# Tuning an antibody against a Pseudoalteromonas diguanylate cyclase

The antibody in this study covers a polar, charge-rich patch of a diguanylate cyclase from an unclassified Pseudoalteromonas, where several helices meet a short loop and a strand. All structures and binding outcomes here come from computational prediction, not experiment.

Target sequence, possibly a single domain: MLMLDVDHFKSVNDRAGHAIGDKVLIAIASTLNNCVRETDSVCRLGGEEFAVILPNIDKDGAEVTAEKIRTAIERTDIPEYTDIYGQVTTSIGIAKAEENETIDTVLTNADKALYLAKESGRNKSVLFIPQDS

Starting antibody Fv: VH: EVQLQESGPSLVKPSQTLSLTCSVTGDSISFGDWSWIRKFPGNKLEYMGYISDDGSTTYHPSLKSRISITRDTSKNQYYLQLNSVTTEDTATYYCARMSLDYWGQGTSVTVSS VL: DIVLTQSPATLSVTPGDSVSLSCRASQSIKQYLHWYQQKSHESPRLLIKYATTLVSGIPSRFSGSGSGTDFTLSINSVETEDFGMYFCQQSSLLPWTFGGGTKLEIK

Computed backbone of the complex, before any changes:
């Protein structure tokens, strides 16, 4: 599972207004759908948060997919925004469901990894590691 | 075009507070993250920390007890304070946008009695 | 802290030569490695981000490769304006760290 957050999205709205902020979210959703397989699922969780469900994938494949998505979003030109204010970026948390883990546990682990991605400088993907680090 | 420029004293006495200003033009510091970096004699670079668009800060662990990064969004400026300096704080100080794609020209600071 | 080791410390070449500069990380930093050029009396200039992505406005003779722990900056046909210091920097884990630099100088 990937959990994504648009970097500095409050600032996007403050800078360009909510109408353009909505266009940013639409462009990101379109880019996400273009980066994933037919068997994958893209969900908007609310506001600027998205989830991507990757069935039948290992940790390495999930990290490759996350970096593909991150790069594609950074390269996305958004009318009325990117030429004026620069590129939009995302932070991504990655968690793999281990045996006997609930969906709620996987979501929590992906959210923890997402928080670490933001805290360590944003515009990156982080794989959740379930041990002390 | 985004431009950053450091300003402040070039000489500070040991135990005093080093205070530097970064003036930003061509972008607003209310958006994105803004950094301080220093280069010691001998070409050693150290990432000191940053201030985020919500005003929160993150510092290098070795500096956390004596560093402060603040901002004034109405002046489009952000600031470095480094308390209790020693001669080991002698360096060229840079401000930079956090992606490190735009840097100031640097200001040389010497800590000496 | 993640240590970045750059080699060689100094590289002497003639304009027109092609060169490779090495950066090695003490642990995996995936692709979160960036390359900078610093000429005398100038601030650092970002050349390559995320190991392989050429920054807009940087000449195409610069390229980056590698992932994990071993990274290379390549300059195809060095020009006279390319002489100076080159640094790698990691953004995988706080604190962010820089390599010790490679000096590219005229032979």
């Amino acid at each position: 599972m990937l959990m994504l957050d648009v970097d500095h999205f409050k600032s996007v709205n403050d800078r360009a207004g909510h109408a353009i902020g909505d266009k940013v979210l639409i462009a990101i959703a379109s880019t996400l759908n273009n980066c994933v397989r037919e068997t994958d699922s893209v969900c908007r969780l609310g506001g600027e948060e998205f989830a991507v469900i990757l069935p039948n994938i290992d940790k390495d494949g999930a990290e490759v997919t996350a970096e593909k998505i991150r790069t594609a979003i950074e390269r996305t030109d958004i009318p009325e925004y990117t030429d004026i204010y620069g590129q939009v970026t995302t932070s991504i948390g990655i968690a793999k469901a281990e045996e006997n883990e609930t969906i709620d546990t996987v979501l929590t682990n992906a959210d923890k990894a997402l928080y670490l991605a933001k805290e360590s400088g944003r515009n990156k993907s982080v794989l959740f590691i379930p041990q002390d680090s | 075009e985004v431009q950053l420029q450091e300003s402040g004293p070039s000489l500070v006495k040991p135990s005093q507070t080093l205070s530097l200003t970064c003036s930003v033009t061509g972008d607003s510091i209310s958006f994105g993250d803004w950094s301080w970096i220093r280069k010691f004699p001998g070409n050693k670079l150290e990432y000191m920390g940053y201030i985020s668009d919500d005003g929160s800060t993150t510092y290098h662990p070795s500096l956390k007890s004596r560093i402060s990064i603040t901002r004034d969004t109405s002046k489009n400026q952000y600031y470095l304070q480094l308390n209790s300096v020693t001669t080991e704080d002698t360096a060229t100080y840079y401000c930079a946008r956090m992606s490190l794609d735009y840097w100031g020209q640097g200001t040389s600071v010497t800590v000496s009695s | 802290d993640i240590v970045l080791t750059q080699s060689p410390a100094t590289l002497s070449v003639t304009p027109g030569d092609s060169v490779s500069l090495s950066c090695r990380a003490s642990q995996s930093i995936k692709q979160y490695l960036h390359w900078y050029q610093q000429k005398s009396h100038e601030s650092p200039r970002l050349l390559i981000k995320y190991a392989t992505t050429l920054v807009s406005g940087i000449p195409s003779r610069f390229s980056g490769s590698g992932s994990g722990t071993d990274f290379t900056l390549s300059i195809n046909s060095v020009e006279t304006e390319d002489f100076g210091m080159y640094f790698c920097q990691q953004s995988s884990l706080l604190p962010w760290t820089f390599g010790g630099g490679t000096k590219l100088e005229i032979k």

Antibody residues are labelled heavy or light and numbered sequentially along each chain; unlabelled residues are the target's. The heavy chain faces H8 through R15, the light chain faces E63 through E74, and both meet the stretch from E119 to S125. Each round is compared with the reference, the best design so far.

## Round 1: What does light W96→L do?

Light W96, in CDR-L3, hydrogen bonds to the backbone of S120 and rests against G121.

Result: The substitution is predicted to bind worse, and the complex can no longer be modelled with confidence. Leucine lacks both the indole NH and the broad ring, which probably suits the exposed backbone around a glycine.

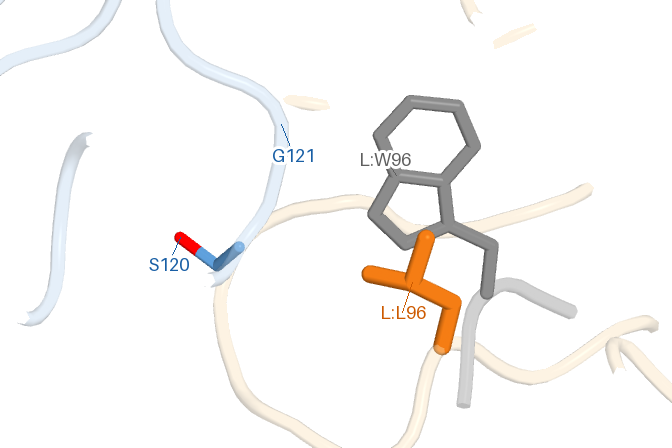
Light W96→L near target S120 and G121, with the old side chain gray, the new one orange and target residues blue. These views use one predicted model apiece and draw its polar contacts as dashes; only those that persist from model to model count as bonds in the text.

## Round 2: How does light L94→M fare?

Light L94, also in CDR-L3, packs against S120.

Result: The calculation favors methionine, and this design becomes the reference. The contact partner is still S120. A flexible, unbranched side chain may settle more easily there, though the contacts show no clear cause.

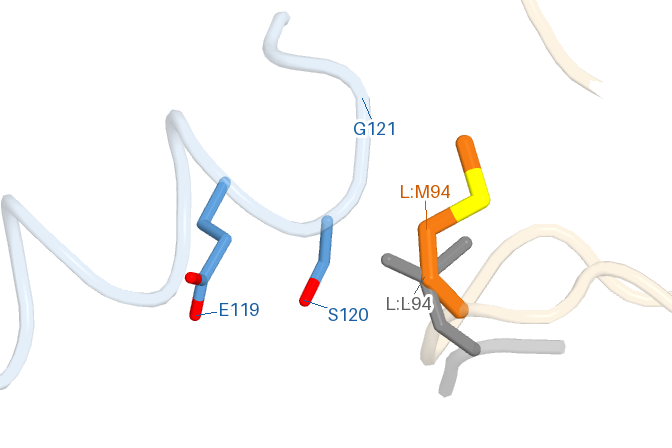
Light L94→M beside target E119, S120 and G121.

## Round 3: What happens with light S92→K?

Light S92 hydrogen bonds to K124 through its own backbone.

Result: Predicted binding is about the same, so the reference stands. The bond survives, as one made by the main chain can, although light Q31 stops packing against E67.

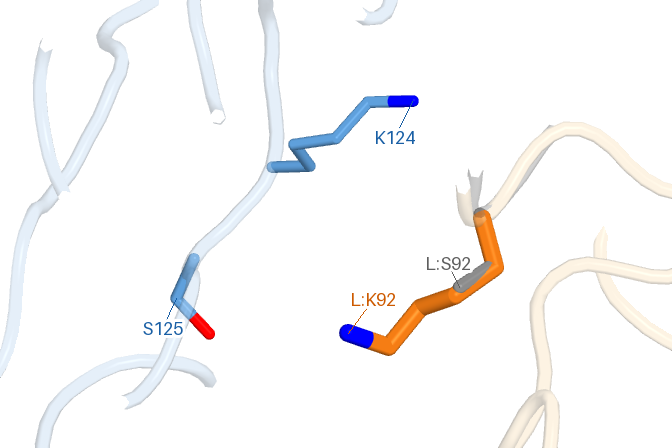
Light S92→K with target K124 and S125.

## Round 4: What is the effect of heavy Y50→L?

In the current reference, heavy Y50 of CDR-H2 only grazes K118, E119, G121 and R122.

Result: Leucine is expected to reduce affinity and is dropped. It makes no lasting target contact, and heavy S52 loses a hydrogen bond to R122. The tyrosine ring may help hold its neighbors against the target loop.

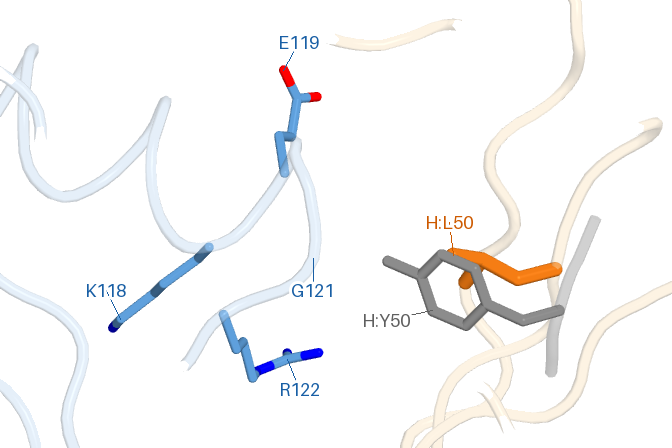
Heavy Y50→L near target K118, E119, G121 and R122.

## Round 5: Does heavy D54→E matter?

Heavy D54 sits in CDR-H2 without a steady target contact.

Result: Predicted binding is stronger, giving a new reference. Glutamate makes no steady contact either, so the effect is probably indirect. Heavy D53 gains a salt bridge to R122 and light W96 packs against S120, while hydrogen bonds from heavy S30 to S11 and heavy S52 to R122 disappear.

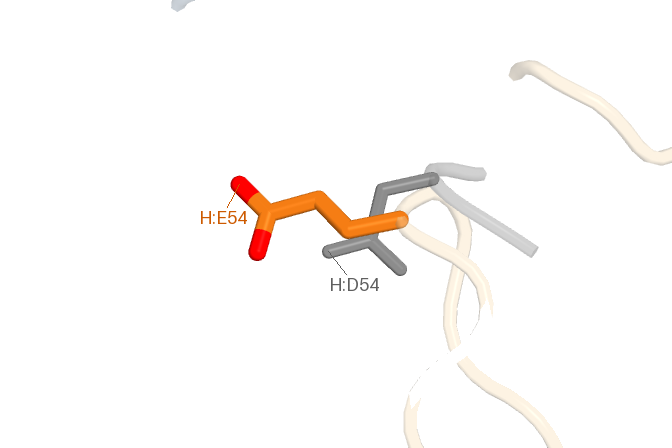
Heavy D54→E, with no target residue close enough to draw.

## Round 6: What about heavy S99→N?

Heavy S99, in CDR-H3, has no persistent contact with the target.

Result: The calculation has no real preference, and serine stays. Asparagine does not engage the target either. The salt bridge from heavy D53 to R122 is lost, suggesting that it is dispensable.

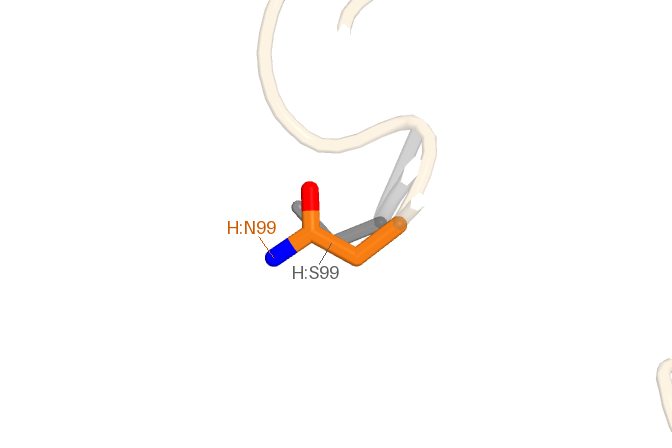
Heavy S99→N, with no target residue within drawing range.

## Round 7: What does light S92→A change?

This substitution removes the hydroxyl from light S92, whose backbone bonds to K124.

Result: Expected affinity is essentially unchanged, and the reference is kept. Alanine preserves the bond just as lysine does, so the main chain seems to be what counts.

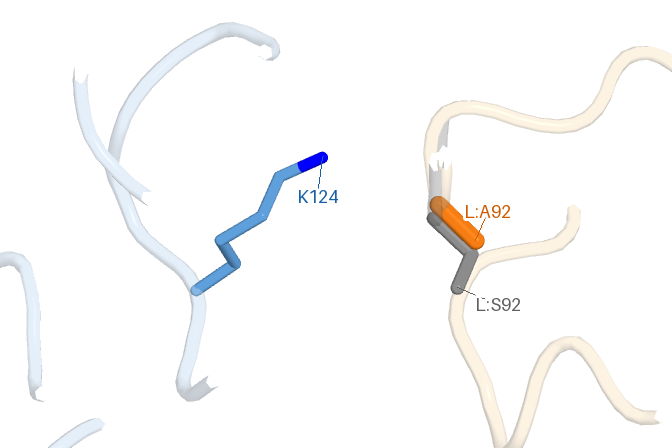
Light S92→A next to target K124.

## Round 8: How does heavy Y50→K + light Y32→H + light L93→S fare?

Heavy Y50 now hydrogen bonds to the E119 backbone. Light Y32, in CDR-L1, packs against E67 and K124 and hydrogen bonds to E67 and the S125 backbone. Light L93 merely brushes S120 and K124.

Result: The trio is predicted to bind far worse and is discarded. No reliable binding arrangement emerges. Losing two hydrogen-bonding tyrosines is a plausible cause, but the three effects cannot be separated.

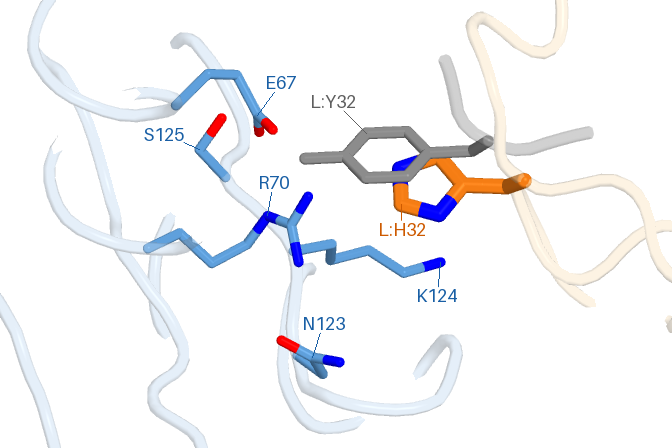
Light Y32→H among target E67, R70, N123, K124 and S125.

## Round 9: What comes of heavy S30→G + light Y32→F + light L93→F?

Heavy S30 lightly touches S11, and light L93 skims S120 and K124. Light Y32 bridges E67 and the strand carrying K124 and S125.

Result: The calculation strongly disfavors this set, leaving the reference in place. Light F32 still packs against K124 but makes neither hydrogen bond. Heavy G30 stays marginal, and light F93 finds no steady partner. Light Q31's packing on E67 and heavy D53's salt bridge also go. The missing tyrosine hydroxyl is a likely contributor, though it is not tested alone.

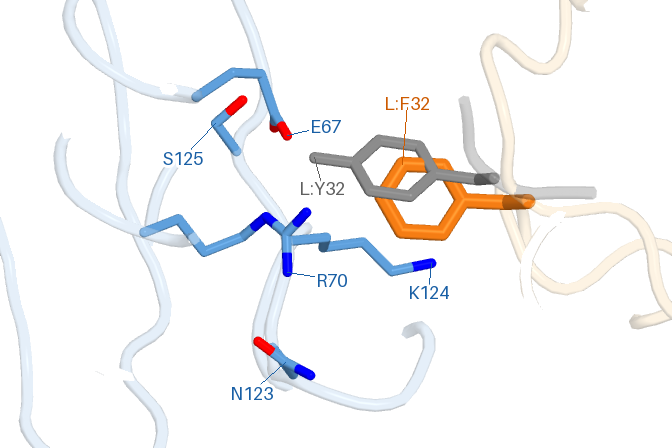
Light Y32→F with target E67, R70, N123, K124 and S125.

## Round 10: What does light M94→L do?

Light M94 packs against S120, and this substitution restores the starting residue.

Result: Predicted binding is comparable, and methionine stays. Leucine also packs against S120. Heavy F31 gains contact with D14 and light Y50 bonds to the N123 backbone, while heavy D53 loses its bond to S11. Methionine's earlier advantage may therefore depend on the surrounding sequence.

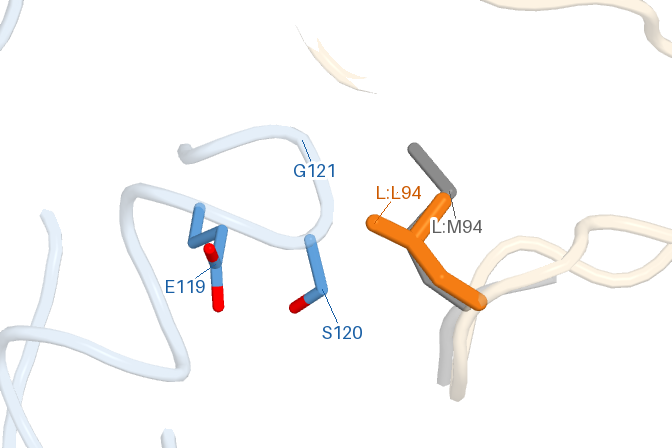
Light M94→L beside target E119, S120 and G121.

## Round 11: How does heavy D27→L play out?

Heavy D27, in CDR-H1, forms a salt bridge with R15.

Result: This design is predicted to bind worse and is set aside. Leucine hardly reaches R15, and heavy D33 loses its hydrogen bond to H8. The charge pair probably helps secure this end of the interface.

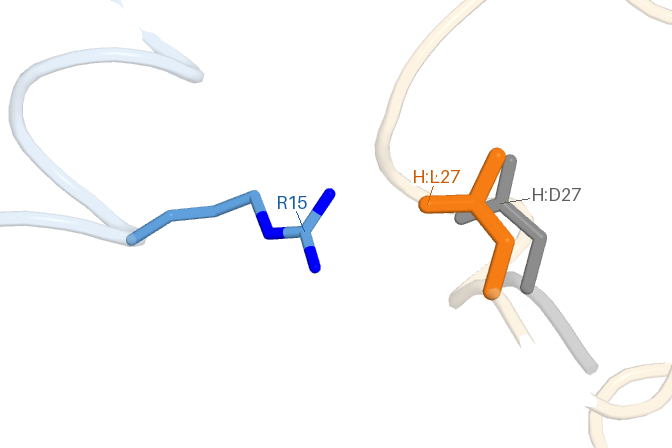
Heavy D27→L near target R15.

## Round 12: What happens with light Y50→L?

Light Y50, in CDR-L2, hydrogen bonds to N123.

Result: Expected affinity holds about level, and tyrosine is retained. Leucine gives up the bond and makes only glancing contact with R70 and E74, so that bond apparently adds little.

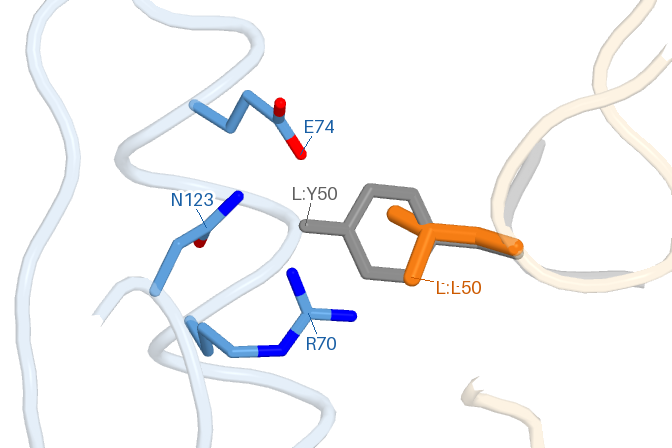
Light Y50→L with target R70, E74 and N123.

## Round 13: What is the effect of heavy D27→W?

Here a large aromatic replaces the aspartate that pairs with R15.

Result: Predicted binding is much weaker, so aspartate stays. Tryptophan packs against R15 and Y85, but the bond from heavy D33 to H8 and the bridge from heavy D53 to R122 are lost. As with leucine, a neutral side chain seems a poor trade for the negative charge.

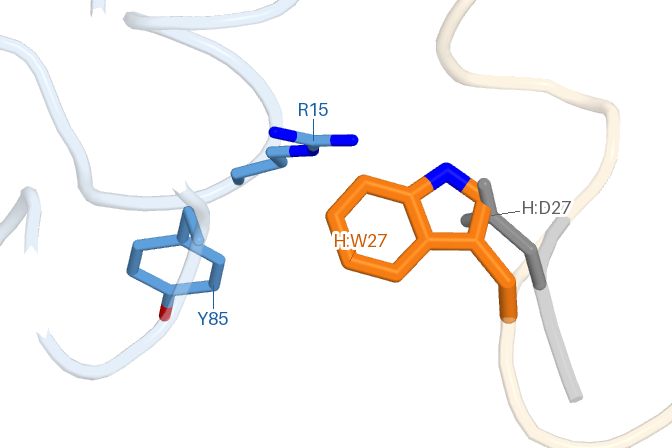
Heavy D27→W by target R15 and Y85.

## Round 14: How does heavy F31→W + light Q31→E + light Y32→N fare?

Heavy F31 lies against S11 and R15. Light Q31 and light Y32 both pack against and hydrogen bond to E67, with the tyrosine also reaching K124 and S125.

Result: The combination is expected to reduce affinity sharply and is not kept. Heavy W31 retains only R15, light N32 has no steady contact, and light E31 puts a negative charge near E67. Repulsion and lost contacts could both contribute.

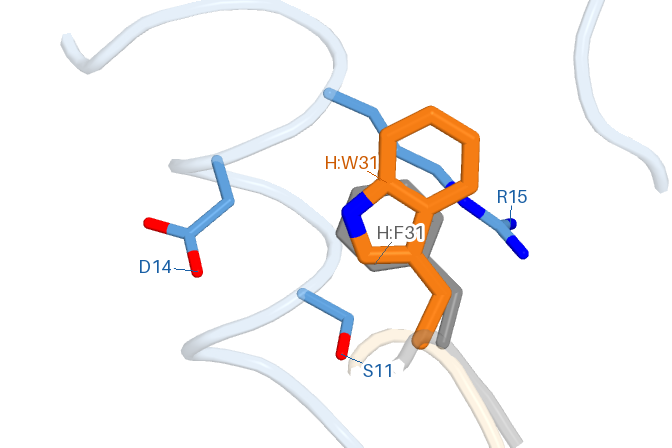
Heavy F31→W with target S11, D14 and R15.

## Round 15: What comes of heavy G32→D + heavy D53→Y + light L93→G?

Heavy G32 just grazes H8, as light L93 does S120 and K124. Heavy D53 packs against H8, hydrogen bonds to H8 and S11, and forms a salt bridge with R122.

Result: This set is favored by the calculation and becomes the reference. Heavy Y53 trades the polar bonds for packing against H8 and R122, while heavy D32 and light G93 remain peripheral. Heavy F31 gains a backbone bond to S11 and contact with D14, heavy D33 packs against H8, and heavy M98 leaves G121. An aromatic ring may suit the flat histidine and arginine groups, but no single substitution can take the credit.

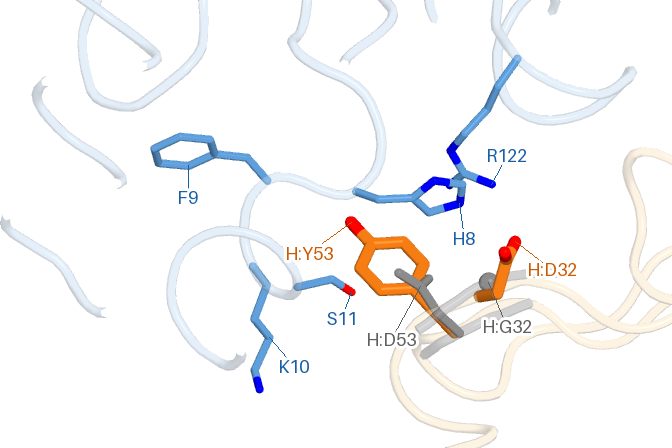
Heavy D53→Y + heavy G32→D near target H8, F9, K10, S11 and R122.

## The best design

The best design carries heavy G32→D + heavy D53→Y + heavy D54→E + light L93→G + light L94→M. It is predicted to bind far better than the start, with a confidently modelled interface.

Final sequence: VH: EVQLQESGPSLVKPSQTLSLTCSVTGDSISFDDWSWIRKFPGNKLEYMGYISYEGSTTYHPSLKSRISITRDTSKNQYYLQLNSVTTEDTATYYCARMSLDYWGQGTSVTVSS VL: DIVLTQSPATLSVTPGDSVSLSCRASQSIKQYLHWYQQKSHESPRLLIKYATTLVSGIPSRFSGSGSGTDFTLSINSVETEDFGMYFCQQSSGMPWTFGGGTKLEIK

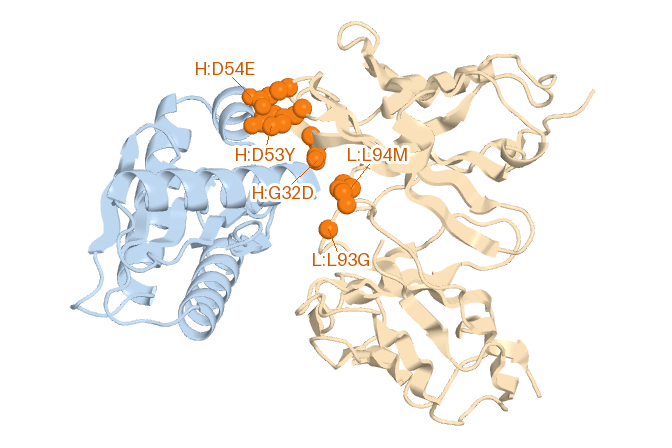
The whole final complex, with the target pale blue, the binder pale orange and side chains that differ from the start as orange spheres.

## What this target wants

The predictions favor an acid at heavy 27 to pair with R15, tryptophan at light 96 against S120 and G121, and tyrosine at heavy 50 beside E119. Tyrosine at light 32, linking E67 to K124 and S125, also looks important, although it is only ever replaced in combination.

The best model places heavy F31 along S11, D14 and R15, and heavy D33 and heavy Y53 against H8 and R122. Glutamate is preferred to aspartate at heavy 54. Light 94 accepts methionine or leucine, and light 92, light 50 and heavy 99 tolerate the substitutions tried.

The calculations argue against hydrophobic residues at heavy 27 and against leucine at light 96 or heavy 50. More tentatively, they discourage removing the light Y32 hydroxyl or placing a negative charge next to E67.